# Fitting a minibinder to a bacterial phosphoesterase

A tryptophan on a loop marked out this site on our target, a bacterial phosphoesterase. Both interface helices of our 93-residue binder touched that one ring. Every structure and binding effect I describe was computed, and none was measured in a laboratory.

The target: MKIGIISDTHDHLIKIKEAVDIFLLHKVDLVLHAGDFVAPFSLHPLNDSGISWFGVFGNNDGEKEGLLKFSSGRIKESPFFIEEEGKKIALTHIFQEVEADIIIFGHTHKPQIEEKDGKLLINPGEACGWLSNKSSVVIFDLASFKPQLIYF

The starting binder: QRLRLSPEERMEIKRKGLSEASSLYWEYVGGEDMDRAYRLNDRFYRALRRGDEEAWDRAVEEFERAIENPSQRRDARSRLRSPEFRGRFRRLR

In silico complex, binder last:
């Protein structure tokens, strides 16, 4: 199973679409969004992609009712847990030490992939490009347990 | 004293500008023409990123032409070309 990991999209529609195109090219089966969508309209590229996805609310996600409606309830409160292929995945916007094999987070706008205390920590960086002028996502191959950071 | 904006403060101004313009677009025009929606969102983004007020005004004009309701068109222009909004471009320089 391949998981596309994206965060901090902040209404930048064309970069979200570019990220979705990357996920489609890599045959991603599931997208996990670590928060800071901002407005409900920003969900259109993910909703139109045909890829299954879940997300968590970030600190800038004030339009929760609209985000819940337009995501069909796919955006959850942090931390959100998913089990796939025998691995426990935690999705949170602000990093939290939780019991999981993989902890996915965002918020800092800085990509980070590291192993700590037997857990894999993944921050895909910002998709929006505002702070770093560089967009990034992660493709995570669950079967091989290998993350791949992609800049765009 | 001169105001000095941190990278984070500059980002916040740009992000709010994009959200305001794009949310008005979705409220007044909607997503029936997704190519236009992507193009206008990107035009707003690039103008804010570069601090280019002329590029911003041109993007607002394209947005106005897409709005069918005259009252909504006037509201969009008033909000996105207000002295307050224009002042953001000076702060981004």
């Amino acid at each position: 199973m391949k998981i596309g990991i994206i965060s901090d999209t902040h209404d930048h529609l064309i970069k979200i679409k570019e990220a979705v195109d990357i996920f489609l090219l890599h045959k991603v089966d599931l997208v996990l969004h670590a928060g800071d969508f901002v407005a409900p309209f920003s969900l259109h590229p993910l909703n139109d992609s045909g890829i299954s996805w879940f997300g968590v609310f970030g600190n800038n996600d004030g339009e929760k009712e609209g985000l819940l409606k337009f995501s069909s309830g796919r955006i959850k409160e942090s931390p959100f847990f998913i089990e796939e292929e025998g691995k426990k995945i935690a999705l949170t916007h602000i990093f939290q030490e939780v019991e999981a094999d993989i902890i996915i987070f965002g918020h800092t706008h800085k990509p980070q992939i590291e192993e700590k205390d037997g857990k894999l920590l993944i921050n895909p960086g910002e998709a929006c490009g505002w702070l770093s002028n560089k967009s990034s996502v992660v493709i995570f191959d669950l079967a091989s347990f290998k993350p791949q950071l992609i800049y765009f | 004293q001169r105001l000095r904006l941190s990278p984070e403060e500059r980002m916040e101004i740009k992000r709010k500008g994009l959200s305001e313009a794009s949310s008005l677009y979705w409220e007044y025009v909607g997503g029936e023409d997704m190519d236009r929606a992507y193009r206008l969102n990107d035009r707003f983004y690039r103008a804010l990123r570069r601090g280019d007020e002329e590029a911003w005004d041109r993007a607002v004009e394209e947005f106005e032409r897409a709005i069918e309701n005259p009252s909504q068109r006037r509201d969009a222009r008033s909000r996105l070309r207000s002295p307050e909004f224009r002042g953001r471009f000076r702060r981004l320089r």

That tryptophan was the target's W130, contacted by the binder's M11, K14 and L18 from helix 1 and Y45 from helix 2. Elsewhere, the binder's W26 lay against the target's F41 and H44. Each round edited the working design, the best so far, and was judged against it.

## M34N

Following M34N, predicted binding was far worse. The binder's M34, on helix 2, had rested against the target's H44. Asparagine gave that up and only grazed the target's D48. A short, polar side chain probably could not replace methionine's long nonpolar surface.

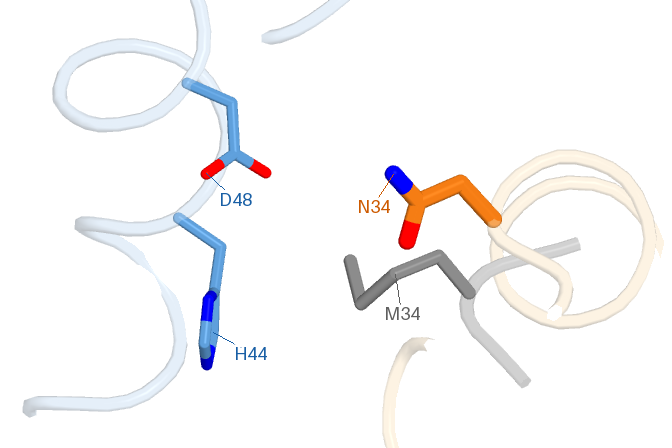
M34N beside the target's H44 and D48, with the old side chain gray, the new one orange and target residues blue. In every panel, a dashed line is a polar contact in that particular model; the discussion ignores those that don't recur across predictions.

## M11S/N41H

Against the working design, M11S/N41H lost heavily on predicted binding. The binder's M11 had packed against the target's H109, W130 and L131, whereas serine offered just a hydrogen bond to the W130 backbone. On helix 2, the binder's N41 had hydrogen-bonded to the backbone of the target's D11 and L13; histidine merely leaned on L13. Either loss could have mattered.

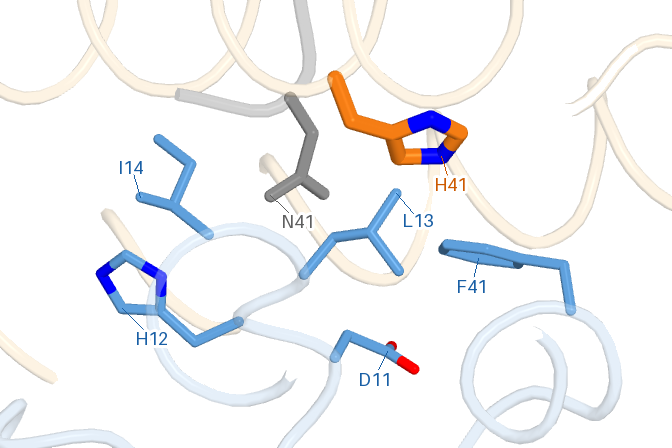
N41H with the target's D11, H12, L13, I14 and F41.

## K14I/N41H

With K14I/N41H, the modelled binder appeared to hold the target much less tightly. Its new isoleucine touched the target's W130, as lysine had. This time histidine kept the bond to the target's L13 backbone and reached the target's I14, but again missed D11. The binder's M11 also slipped off the target's H109. Suspicion fell on histidine, though it was never tried alone.

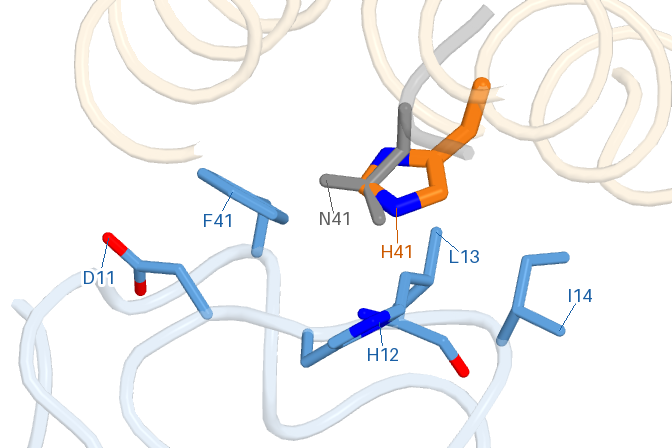
N41H among the target's D11, H12, L13, I14 and F41.

## D42E/L48K

So, D42E/L48K versus the working design: the variant was predicted to bind far more weakly. On helix 2, the binder's D42 had met the target's I14, while its L48 had brushed the target's W130. The variant could not be placed reliably on the target, leaving no new contacts to explain the result.

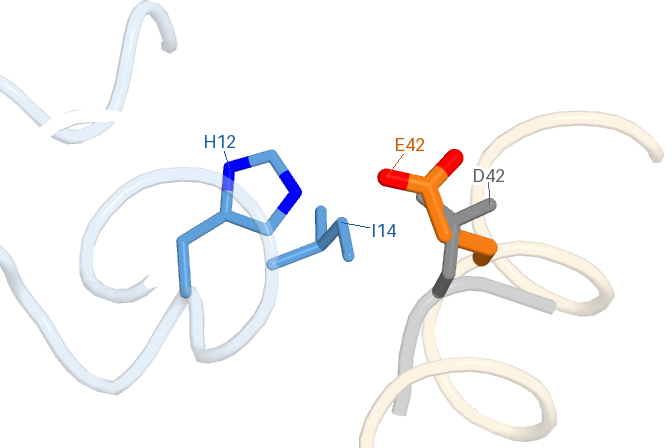
D42E near the target's H12 and I14, with the variant laid onto the earlier design's pose.

## M11F

In simulations of the complex, the M11F variant was predicted to bind more favorably. Phenylalanine kept methionine's contacts with the target's H109, W130 and L131 and added H10. A broad, flat ring plausibly filled this ring-lined corner better. Meanwhile, the binder's R15 left the target's H10 and hydrogen-bonded to its N60. We carried M11F forward.

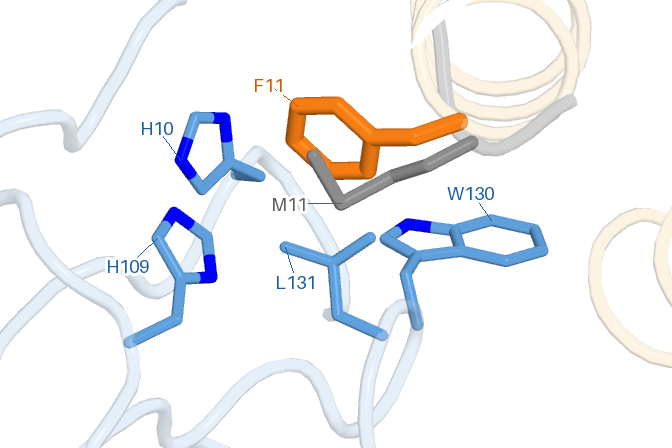
M11F with the target's H10, H109, W130 and L131.

## R15E/Y45M

The outcome of R15E/Y45M was a large loss of predicted binding. Glutamate lay against the target's H10, V38 and W130, but lacked arginine's bond to N60. Methionine touched the target's H12 and W130 as tyrosine had, only without a ring. New contacts, from the binder's S23 and W26 to the target's E63 and F70 respectively, did not compensate. We could not divide the blame.

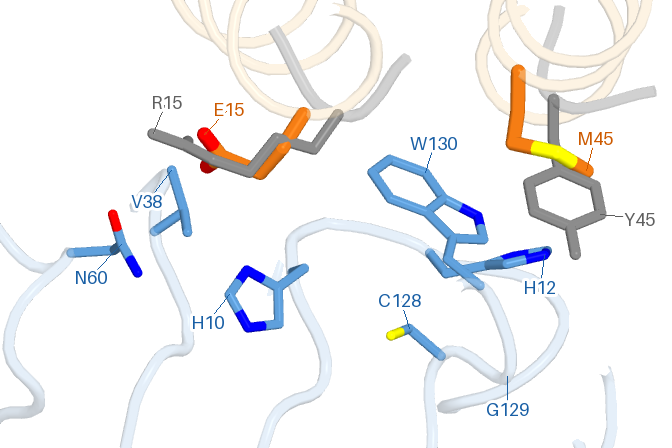
R15E/Y45M with the target's H10, H12, V38, N60, C128, G129 and W130.

## K14Q/S23E

Following K14Q/S23E, the target was predicted to be bound better. Both edits sat on helix 1. Glutamine preserved lysine's contact with the target's W130. Serine had hardly reached the target's A39 and F41, and the longer glutamate settled against both, despite approaching the like-charged E63. That packing may have helped, but neither edit was isolated. Both joined the working design.

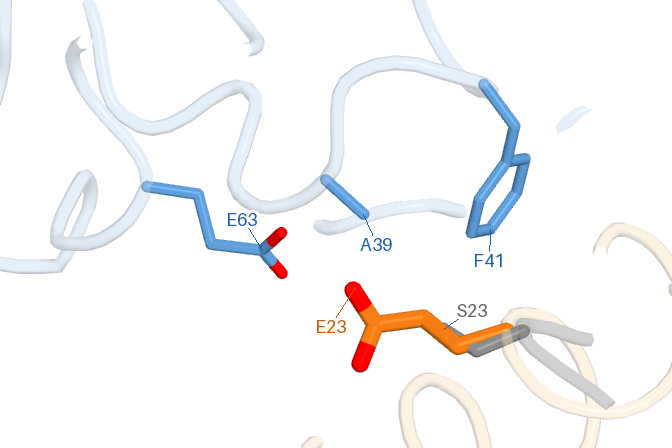
S23E beside the target's A39, F41 and E63.

## L40I

Against the working design, L40I roughly tied on predicted binding. Neither leucine nor isoleucine at this helix 2 position held a lasting contact with the target, which probably explained the indifference. We kept leucine.

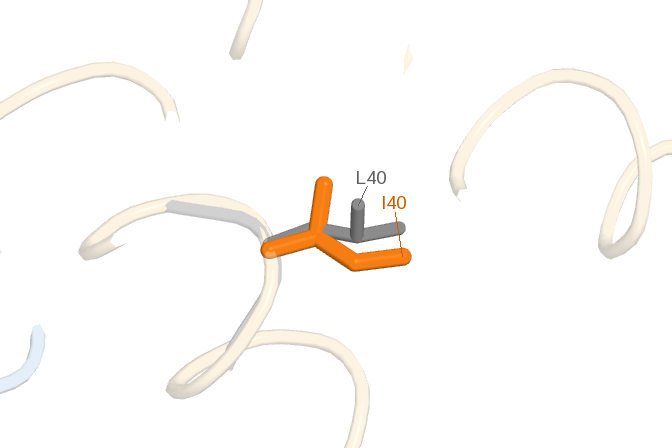
L40I, with no target residue close enough to draw.

## S22L/N41E

With S22L/N41E, the modelled grip appeared much looser. Leucine, on helix 1, added the target's L13 to serine's contact with F41. Glutamate packed along the target's H12, L13 and I14, but traded asparagine's backbone bonds for a bond to the I14 backbone. The binder's R15, E23 and D42 also lost their contacts with the target's N60, A39 and I14, respectively. Added bulk may have unsettled the fit.

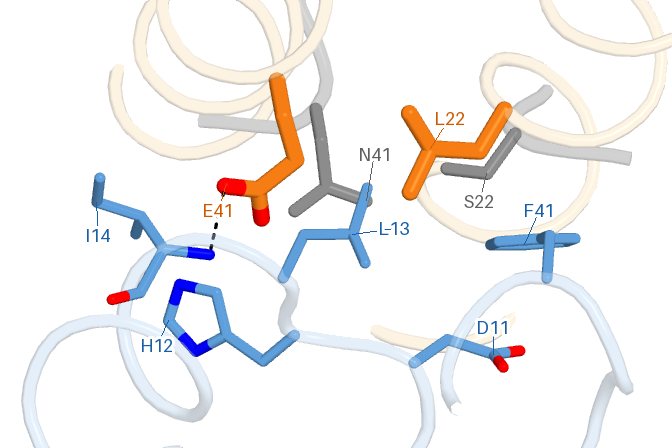
S22L/N41E with the target's D11, H12, L13, I14 and F41.

## W26F

So, W26F versus the working design: the variant was computed to bind more tightly. From helix 1, both rings packed against the target's L13, F41 and H44, so the contacts did not explain the gain. Perhaps the smaller ring sat more comfortably. W26F was carried forward.

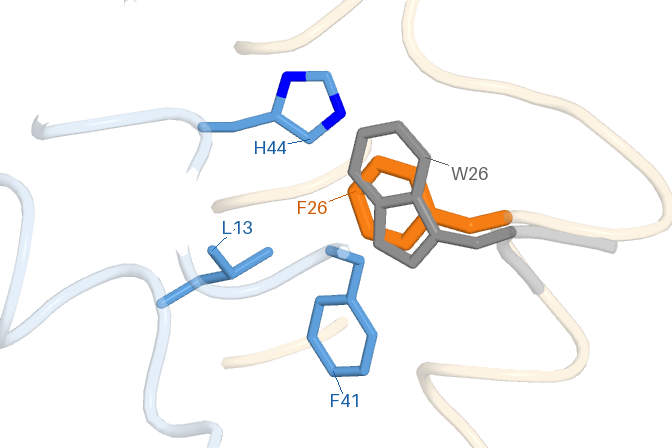
W26F against the target's L13, F41 and H44.

## N41E

In simulations, the variant with N41E alone was predicted to bind less favorably. Glutamate packed against the target's H12 and L13 and bonded to the backbone of L13 and I14, but the D11 bond vanished, as did the link from the binder's R15 to the target's N60. Asparagine's amide can both donate and accept hydrogen bonds, whereas charged glutamate only accepts. Every replacement here missed the D11 backbone, suggesting that asparagine's size and bonding geometry mattered.

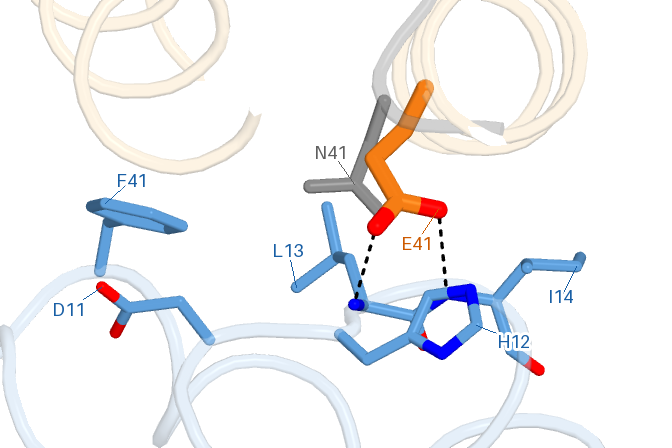
N41E with the target's D11, H12, L13, I14 and F41.

## A37E/Y45V

The outcome of A37E/Y45V was a steep drop in predicted binding. On helix 2, alanine had only skimmed the target's L13; glutamate pressed against L13 and F41. Valine still touched the target's H12 and W130, with less surface than tyrosine. Helix 1 contacts rearranged too: among other changes, the binder's S19 lost its hydrogen bond to the target's D11. Either edit could have contributed.

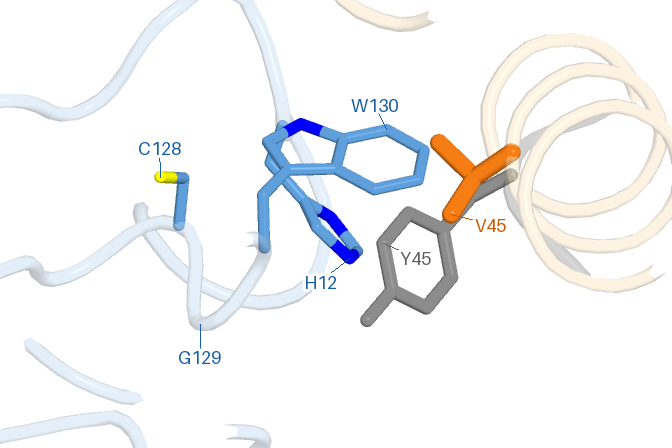
Y45V beside the target's H12, C128, G129 and W130.

## F26W/A37E

Following F26W/A37E, binding was expected to be far worse. The binder's F26 had packed against the target's L13, F41 and H44, with its A37 just reaching L13. The variant gave no trustworthy arrangement to inspect. Enlarging two side chains near the same target leucine might have crowded it.

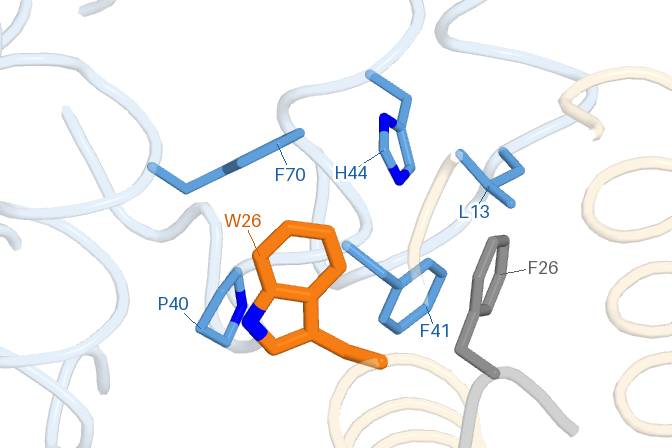
F26W with the target's L13, P40, F41, H44 and F70.

## A37E

Against the working design, A37E alone lost on predicted binding. Glutamate moved onto the target's L13, which alanine had scarcely met, and the binder's F26 lost its own contact there. The binder's R15 and Y38 also let go of the target's N60 and I14, respectively. A larger, charged group seemed to intrude on a nonpolar patch.

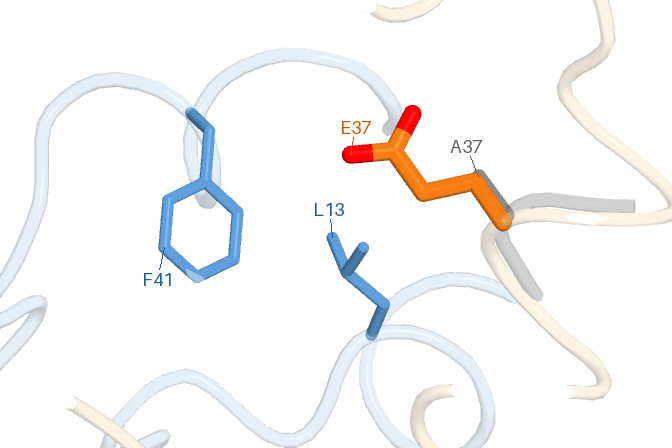
A37E beside the target's L13 and F41.

## N69D

With N69D, the modelled binder appeared to hold on about as tightly. Neither residue at this loop position engaged the target steadily, so the added charge presumably had little to act on. We kept asparagine.

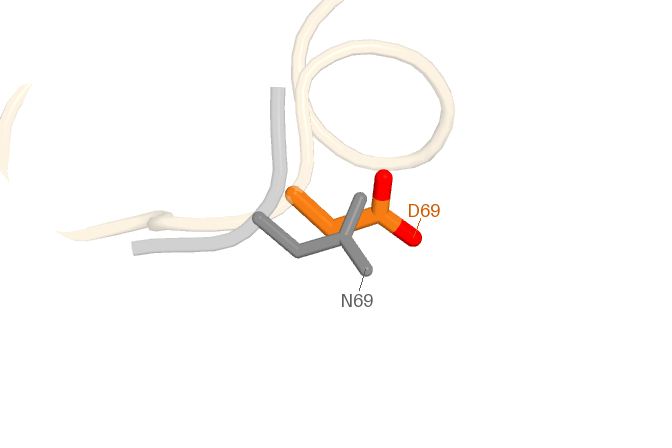
N69D, with no target residue near enough to show.

## E23R

So, E23R versus the working design: they were predicted to bind about equally. Arginine kept the contact with the target's F41 and replaced the like-charge encounter with a salt bridge to E63, but no longer packed on A39. These changes may have cancelled, or charge may have mattered little here. Glutamate stayed.

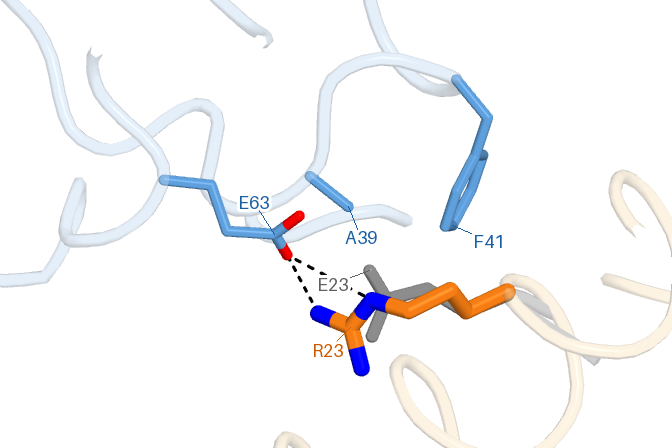
E23R with the target's A39, F41 and E63.

## What the target wanted

The best design carried M11F/K14Q/S23E/W26F. It was predicted to bind far better than the start, with a confidently modelled interface.

Its sequence: QRLRLSPEERFEIQRKGLSEASELYFEYVGGEDMDRAYRLNDRFYRALRRGDEEAWDRAVEEFERAIENPSQRRDARSRLRSPEFRGRFRRLR

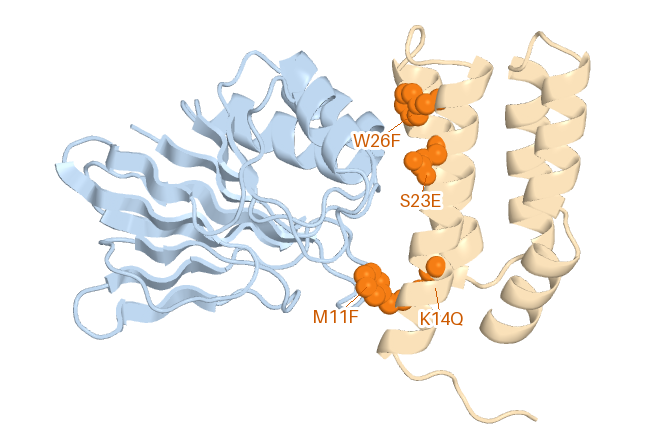
The final complex, with the target pale blue, the binder pale orange and side chains that differ from the start as orange spheres.

The predictions favored phenylalanine at two binder positions: 11, against the target's H10, H109, W130 and L131, and 26, against its L13, F41 and H44. They favored keeping methionine at binder position 34 for the target's H44, asparagine at 41 for its D11 and L13 backbone, and a small alanine at 37 beside its L13.

With less certainty, because the edits came in pairs, they favored the binder's Q14 and Y45 at the target's W130, its R15 bonding to the target's N60, and a long side chain of either charge at binder position 23 for the target's F41. The conservative edits away from the interface made little difference. What the predictions argued against was trading nonpolar packing for short polar groups, forcing glutamate against the target's L13, and giving up the hydrogen bond to its D11 backbone.